User: The target is a cupin domain-containing protein from Bacteroidota.

Target sequence: MSTNLRDYITSSELEDWKPLIEDGINTHGIFVKVLRYDNAIKRAVTFLLKFEAGASYPYHNHPAGEEAFVMDGEVYFNEQKLRKGDYLYTPPTFKHSVKTDTGCVILFIVPQEVEIL

Starting nanobody, numbered sequentially: QVQLVESGGGLVQPGGSLRLSCAASGSTEGITLRGWYRQAPGKQRELVAHILSGGSAYYADSVKGRFTISRDNAKNTVYLQMNSLKPEDTAVYYCNEREYYFSLRELTLREVSDSWGQGTQVTVSS

Predicted starting complex, target first:
Amino acid sequence: MSTNLRDYITSSELEDWKPLIEDGINTHGIFVKVLRYDNAIKRAVTFLLKFEAGASYPYHNHPAGEEAFVMDGEVYFNEQKLRKGDYLYTPPTFKHSVKTDTGCVILFIVPQEVEIL
Amino acid sequence: QVQLVESGGGLVQPGGSLRLSCAASGSTEGITLRGWYRQAPGKQRELVAHILSGGSAYYADSVKGRFTISRDNAKNTVYLQMNSLKPEDTAVYYCNEREYYFSLRELTLREVSDSWGQGTQVTVSS
Repeated sequence: MSTNLRDYITSSELEDWKPLIEDGINTHGIFVKVLRYDNAIKRAVTFLLKFEAGASYPYHNHPAGEEAFVMDGEVYFNEQKLRKGDYLYTPPTFKHSVKTDTGCVILFIVPQEVEIL
Repeated sequence: QVQLVESGGGLVQPGGSLRLSCAASGSTEGITLRGWYRQAPGKQRELVAHILSGGSAYYADSVKGRFTISRDNAKNTVYLQMNSLKPEDTAVYYCNEREYYFSLRELTLREVSDSWGQGTQVTVSS
């Protein structure tokens, strides 16, 4: 494992927003920046989503749960309105949809458990 | 689509250093991961290091502490600084760029394209 702190730093301002493209889902107006990818489990574990005004993502869940922090704008998780500075933890298997009237940027962290042998 | 051009290979004595450069031209739609692979004669190509556009890096165990990957976004160029070189590092080094679409439902990156440079020879003489 590297001891150079720079190897673990990510500057999101150096990344371009990339469109979210998923088969079978209308993801128009949703963009992503991956901040941390775990090579051992091959999953994005920290990322930013940008939703343009009027964008939505359908009802879904994550088996390990997730943490969300609203960085900018306003957004509905199900029927609850969150805005800049609001934090949400959804426990494993809790289902939600995401939509915004005016646009938002959200930080997501997907929890990861250490397996004890 | 992306074109990759490597430079900076050469002959060096054990314990020496080299810096490889990989300049890219063109553009991609998805998330990209740029890195270096190497292939020694008679061996399979292996990952050396890769870096996300935001700067986060990963290294193969065989090069940790000796090699450093970095990027200059203004030049769209990725570098591999190779220090404390060993004869075992002798190989053709290839620049690679992989393009992925992110699945929010699965939290995975699905590879959609894969681009390679022509390779640059690094020889560490014993």

Model: The structures here are computed, so every effect on binding is a prediction rather than a measurement.

User: What does T28I+L109F do?

Model: The modelled interface deteriorates sharply. Originally, T28 in CDR1 grazes target K18, and L109 in CDR3 rests against target Y37. The variant cannot be placed reliably, so neither swap can be singled out. The starting design remains the current lead.

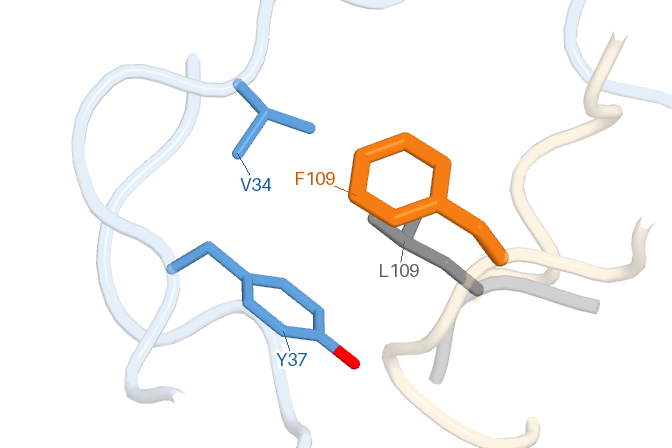
L109F near target V34 and Y37, with the old side chain gray, the new one orange and target residues blue. Dashes in these pictures mark polar contacts in a single prediction; the text goes by what most predictions agree on, which may be fewer bonds.

User: How about S53D+Y58H+L109I?

Model: Predicted affinity falls, again without a dependable binding geometry. In CDR2, S53 had skimmed target L14 and E15, and Y58 target N39. An aspartate near E15 might be repelled, but the three swaps cannot be separated.

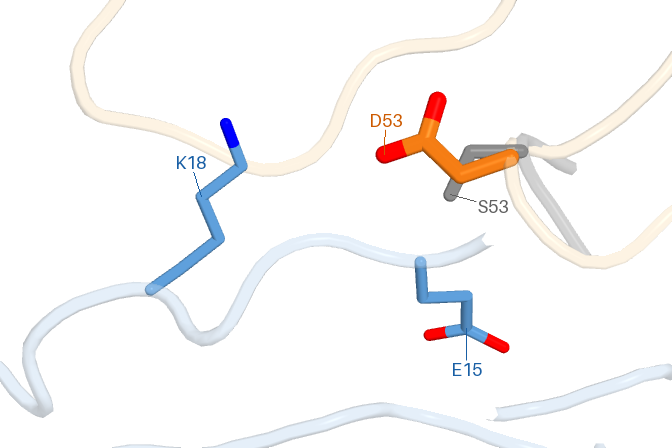
S53D near target E15 and K18.

User: And H50T+L104T?

Model: This design ranks far worse, and its placement is uncertain. H50 in CDR2 only brushed target N39, whereas L104 in CDR3 nestled among target L20, F47, L49 and Y57. Threonine is probably too small and polar for that hydrophobic pocket.

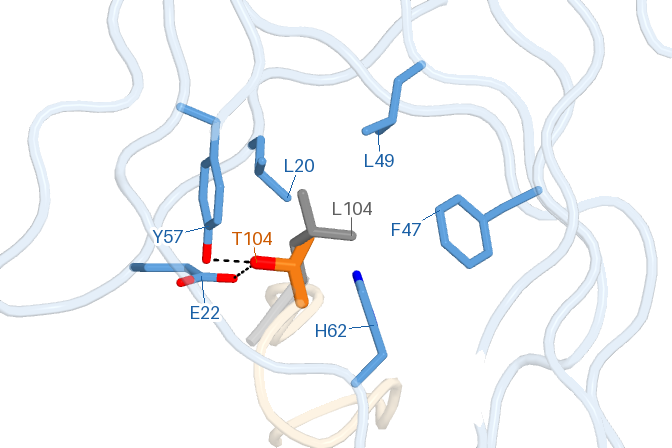
L104T with target L20, E22, F47, L49, Y57 and H62.

User: What happens with S56Y+Y58K+L104F?

Model: Predicted affinity is essentially unchanged, so the current lead stays. F104 keeps leucine's pocket contacts and also reaches target H60, H62 and F108. Meanwhile, CDR2 loses its backbone hydrogen bonds to target D7, I9 and S11, and K58 finds no lasting partner. A fuller pocket may offset a looser CDR2.

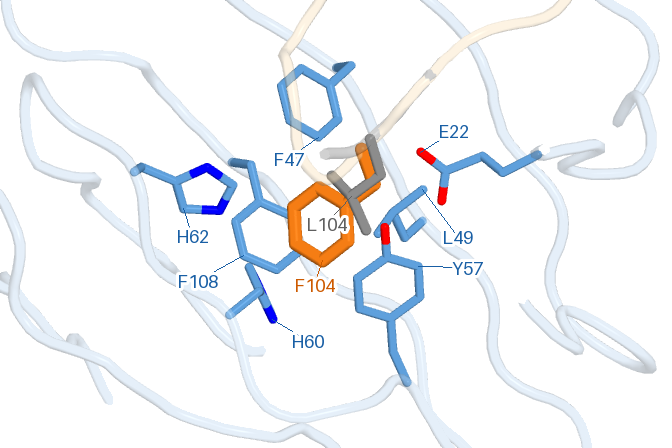
L104F with target F47, L49, Y57, H60, H62 and F108.

User: What about I31Y+L104S?

Model: The pair is expected to hurt. In CDR1, position 31 trades target K18 and V32 for V34. S104 hydrogen-bonds to target Y57 but gives up leucine's hydrophobic contacts, and binder L107 loses its backbone bond to target A44. A polar bond seems a poor substitute for filling the pocket.

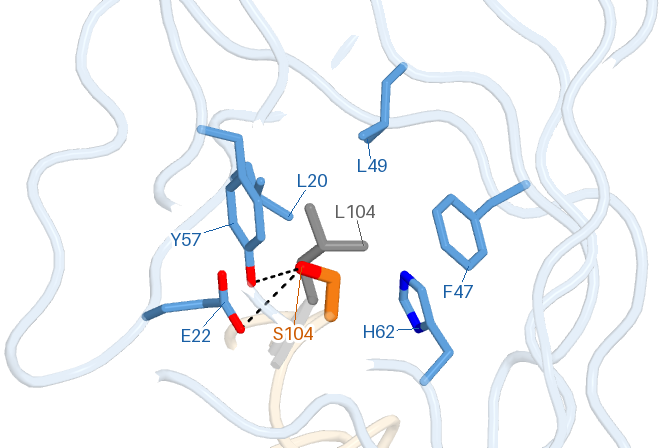
L104S with target L20, E22, F47, L49 and Y57.

User: How does E29L+S53G fare?

Model: The modelled interface improves, making this the current lead. Position 29 in CDR1 still leans on target I21, and position 53 still skims target L14 and E15. The unchanged contacts don't explain the gain, though leucine may suit the nonpolar I21 better than a charged glutamate does.

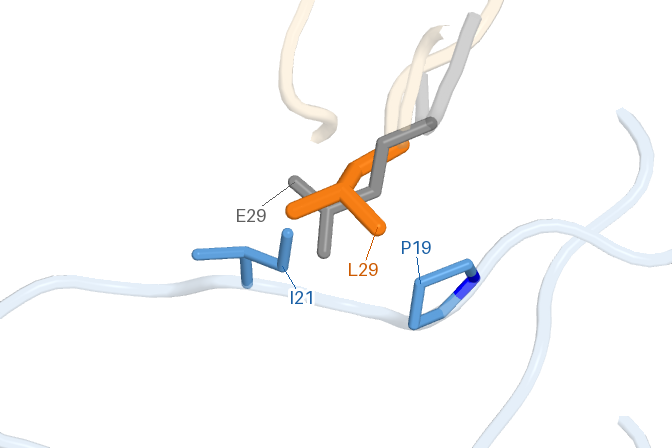
E29L beside target P19 and I21.

User: What if we add S103N+L109I?

Model: That is predicted to weaken binding. In CDR3, S103 hydrogen-bonded to target E22, which N103 hardly reaches, while I109 keeps the contact with target Y37. The lost bond is a plausible cost, although isoleucine's different shape could also matter.

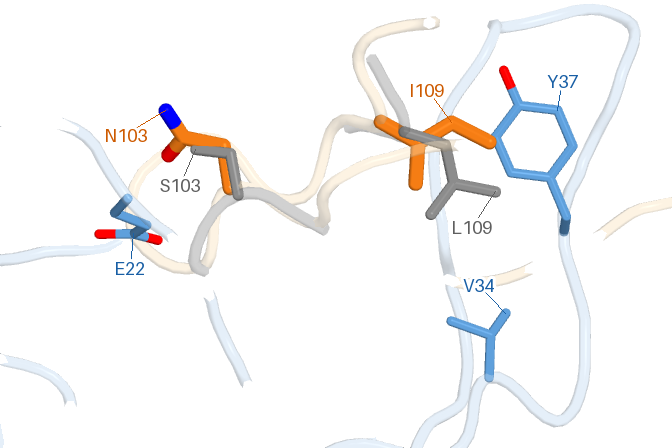
L109I and S103N with target E22, V34 and Y37.

User: And G54L+Y101A?

Model: Predicted affinity falls steeply, and no trustworthy complex emerges. G54 in CDR2 had a backbone hydrogen bond with target S11, and Y101 in CDR3 lay against target I21. Leucine may crowd that close backbone approach, while alanine removes a broad contact surface.

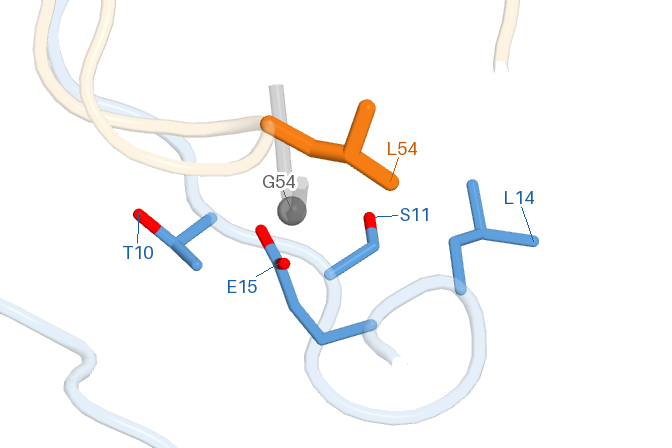
G54L near target T10, S11, L14 and E15.

User: What does S56R+Y101L do?

Model: It ranks better and becomes the current lead. In CDR2, R56 keeps serine's hydrogen bond to the backbone of target D7 but loses the one to I9. L101 makes less contact with target I21 than tyrosine did. Binder T28 gains a hydrogen bond to target K18, yet several other contacts disappear, leaving the improvement without a clear explanation.

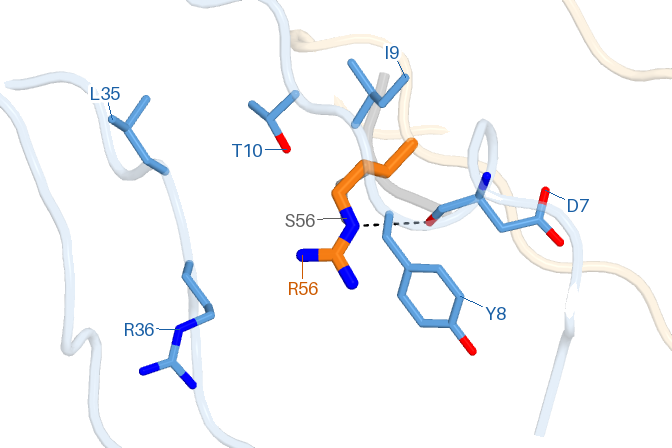
S56R with target D7, Y8, I9 and R36.

User: How about S103T+L104G?

Model: The modelled interface deteriorates badly. Position 103 only grazes target E22 before and after. G104 retains the backbone bond to E22 but has no side chain to offer target L20, F47, L49 and Y57. The emptied pocket is the likely cause, consistent with the threonine and serine designs at 104.

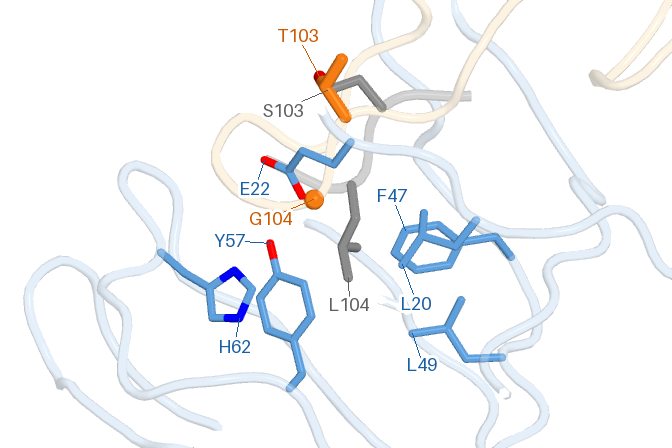
L104G and S103T with target L20, E22, F47, L49 and Y57.

User: And L107I+L109Y?

Model: These swaps are expected to hurt greatly, and the binder's position becomes uncertain. L107 in CDR3 had touched target R43, F47 and V110 while pairing with the backbone of A44, and L109 had met target Y37. Both aromatic replacements at 109 accompany large losses, hinting at limited room, though neither comes alone.

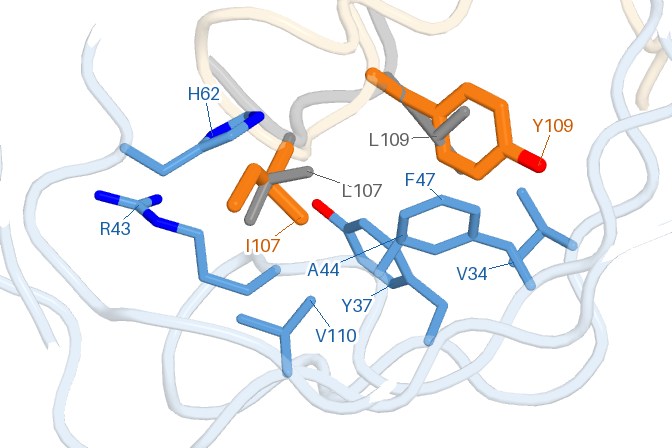
L107I and L109Y with target Y37, R43, A44, F47 and V110.

User: What happens with G53N+L107Y?

Model: Predicted affinity falls. N53 sits more closely against target E15. Y107 keeps the bond to target A44 and adds hydrogen bonds to H62, E66 and the backbone of G65. However, binder F102 loses target V34, and binder R105 loses its backbone bond to target E22. Accommodating the larger residues may displace the rest of CDR3.

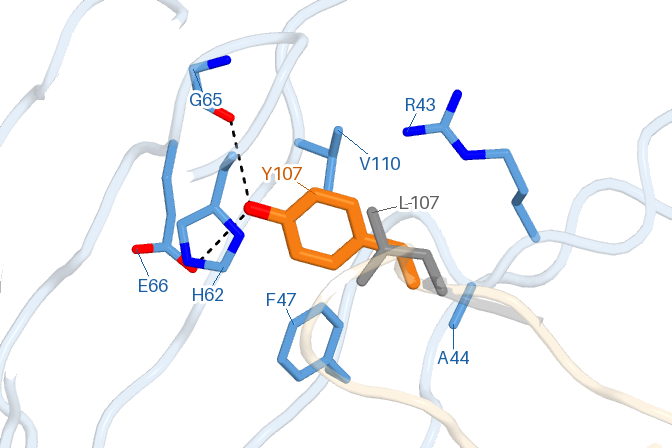
L107Y with target A44, F47, H62, G65 and E66.

User: What about G54T+T108D?

Model: The design ranks worse. T54 contacts target T10 and E15 but lacks glycine's backbone bond to S11. In CDR3, position 108 goes from brushing target K42 to hydrogen-bonding with Y37, while binder T28 loses its bond to target K18. The new contacts apparently don't repay the lost ones.

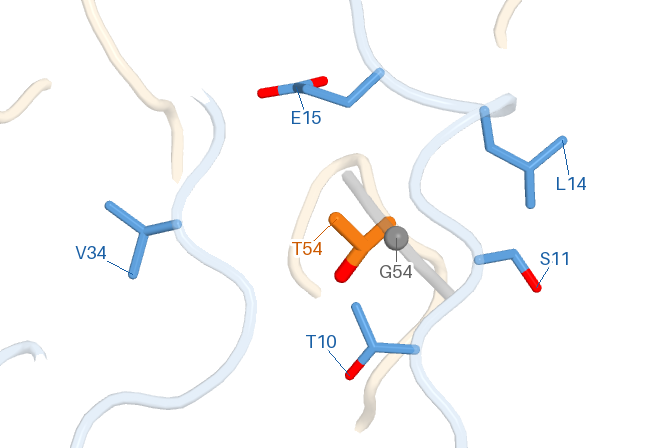
G54T with target T10, S11, L14 and E15.

User: What if we revert with L29E+G53S+R56S?

Model: That is predicted to weaken binding considerably. Positions 29 and 53 keep their neighbours, and S56 bonds to the backbone of target I9 instead of D7. The contacts hardly account for so large a drop. Only Y101L remains from the earlier gains, so the three reverted positions matter as a group.

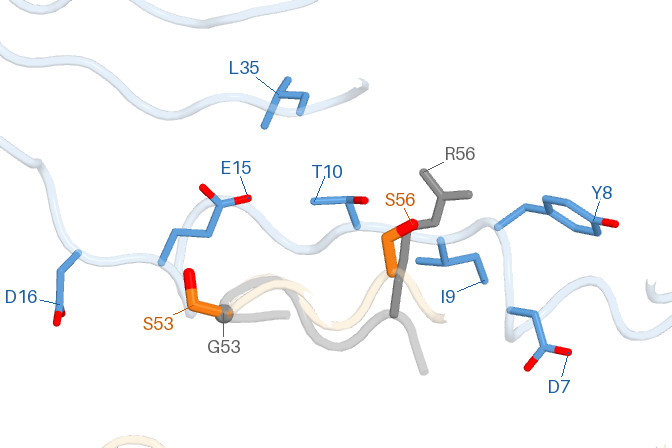
R56S and G53S with target D7, I9 and E15.

User: How does L52W+L107V+E111P fare?

Model: Predicted affinity rises, and this becomes the current lead. In CDR2, W52 reaches target Y37, where leucine had no stable partner. V107 lets go of target F47 but keeps R43, V110 and the backbone bond to A44. Position 111 in CDR3 has no steady partner either way, though proline could stiffen the loop. Binder R56 and A57 regain backbone bonds to target I9 and D7, so tryptophan may help seat CDR2.

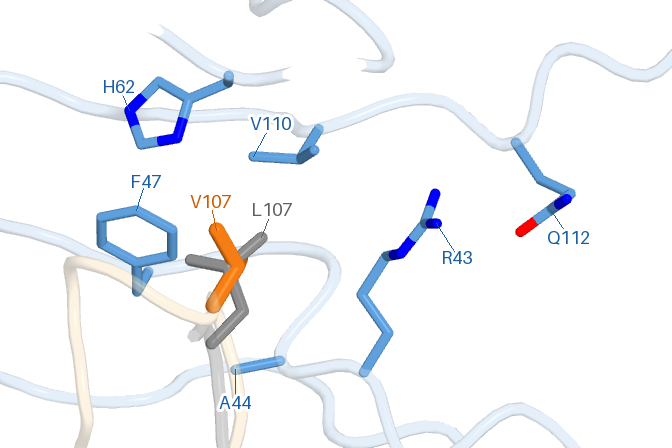
L107V with target R43, A44, F47 and V110.

User: And G54R+S103P+R105Y?

Model: The design ranks far worse and has no reliable placement. G54 had bonded to target S11, while in CDR3, S103 grazed target E22 and R105's backbone bonded to it. Arginine could crowd the S11 site, and proline could distort the loop beside E22, but blame cannot be assigned.

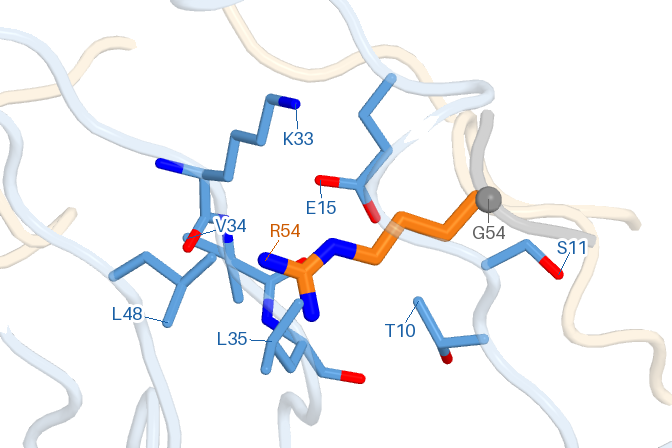
G54R laid onto the earlier design's pose, near target T10, S11, E15 and K33.

User: What does T28W+A57Y do?

Model: It is expected to hurt. W28 merely brushes target K18, as threonine did. In CDR2, the new tyrosine contacts target R6 and hydrogen-bonds to D7, but alanine's backbone pairing with D7 is gone. Binder W52 also loses target Y37, and binder R56 loses target I9 and R36, suggesting that the bulky ring shifts CDR2.

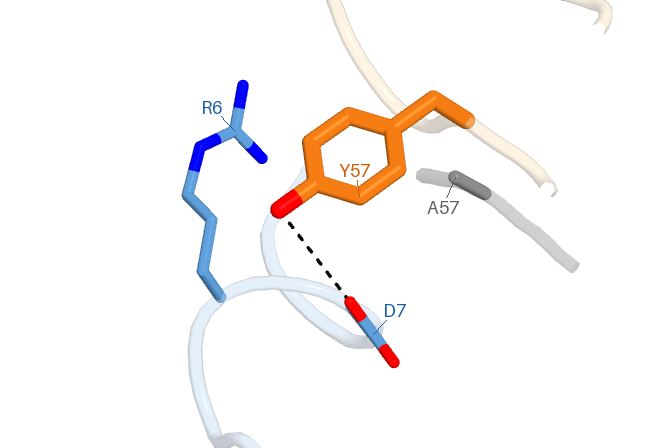
A57Y with target R6 and D7.

User: How about L29F+W52L?

Model: The modelled interface deteriorates markedly. F29 keeps leucine's faint contacts with target K18 and P19 but misses I21. L52 no longer reaches target Y37, and binder R56 loses its backbone bond to target I9. This supports a role for tryptophan in anchoring CDR2, though L29F may share the cost.

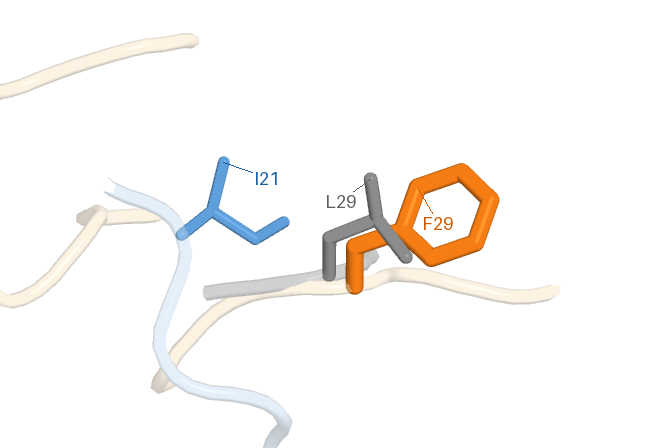
L29F near target I21.

User: Which design is best overall?

Model: The current lead, which carries E29L+L52W+S53G+S56R+Y101L+L107V+E111P. It ranks far better than the start, and its interface is modelled with confidence.

Final sequence: QVQLVESGGGLVQPGGSLRLSCAASGSTLGITLRGWYRQAPGKQRELVAHIWGGGRAYYADSVKGRFTISRDNAKNTVYLQMNSLKPEDTAVYYCNEREYLFSLREVTLRPVSDSWGQGTQVTVSS

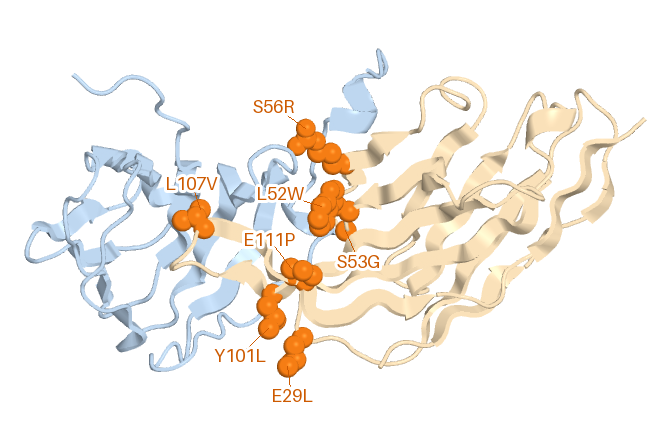
The final complex, with the target pale blue, the binder pale orange and side chains that differ from the start as orange spheres.

User: What does this target want from a binder?

Model: The predictions favor a hydrophobic CDR3 anchor. Binder F102, never varied, lies against target L20, V32, V34, A44 and F47. Position 104 needs a large nonpolar side chain for the pocket of target L20, F47, L49 and Y57: leucine fits, and phenylalanine appears tolerated. Backbone bonds from binder 104 and 105 to target E22, and from 107 to target A44, hold the loop alongside. The best design has a compact valine at 107, with L109 and W52 both meeting target Y37.

In CDR2, the predictions favor backbone pairing of G54, R56 and A57 with target S11, I9 and D7. R56 is retained despite the like charge of nearby target R36. Glycine at 53 and leucine at 29 and 101 also accompany gains.

They disfavor small or polar residues at 104, side chains at 54, tyrosine at 57 or 107, and replacing S103 or L109. Every design combines swaps, so these individual preferences remain inferences. Extra contacts alone are not enough, as they often come at the expense of backbone bonds.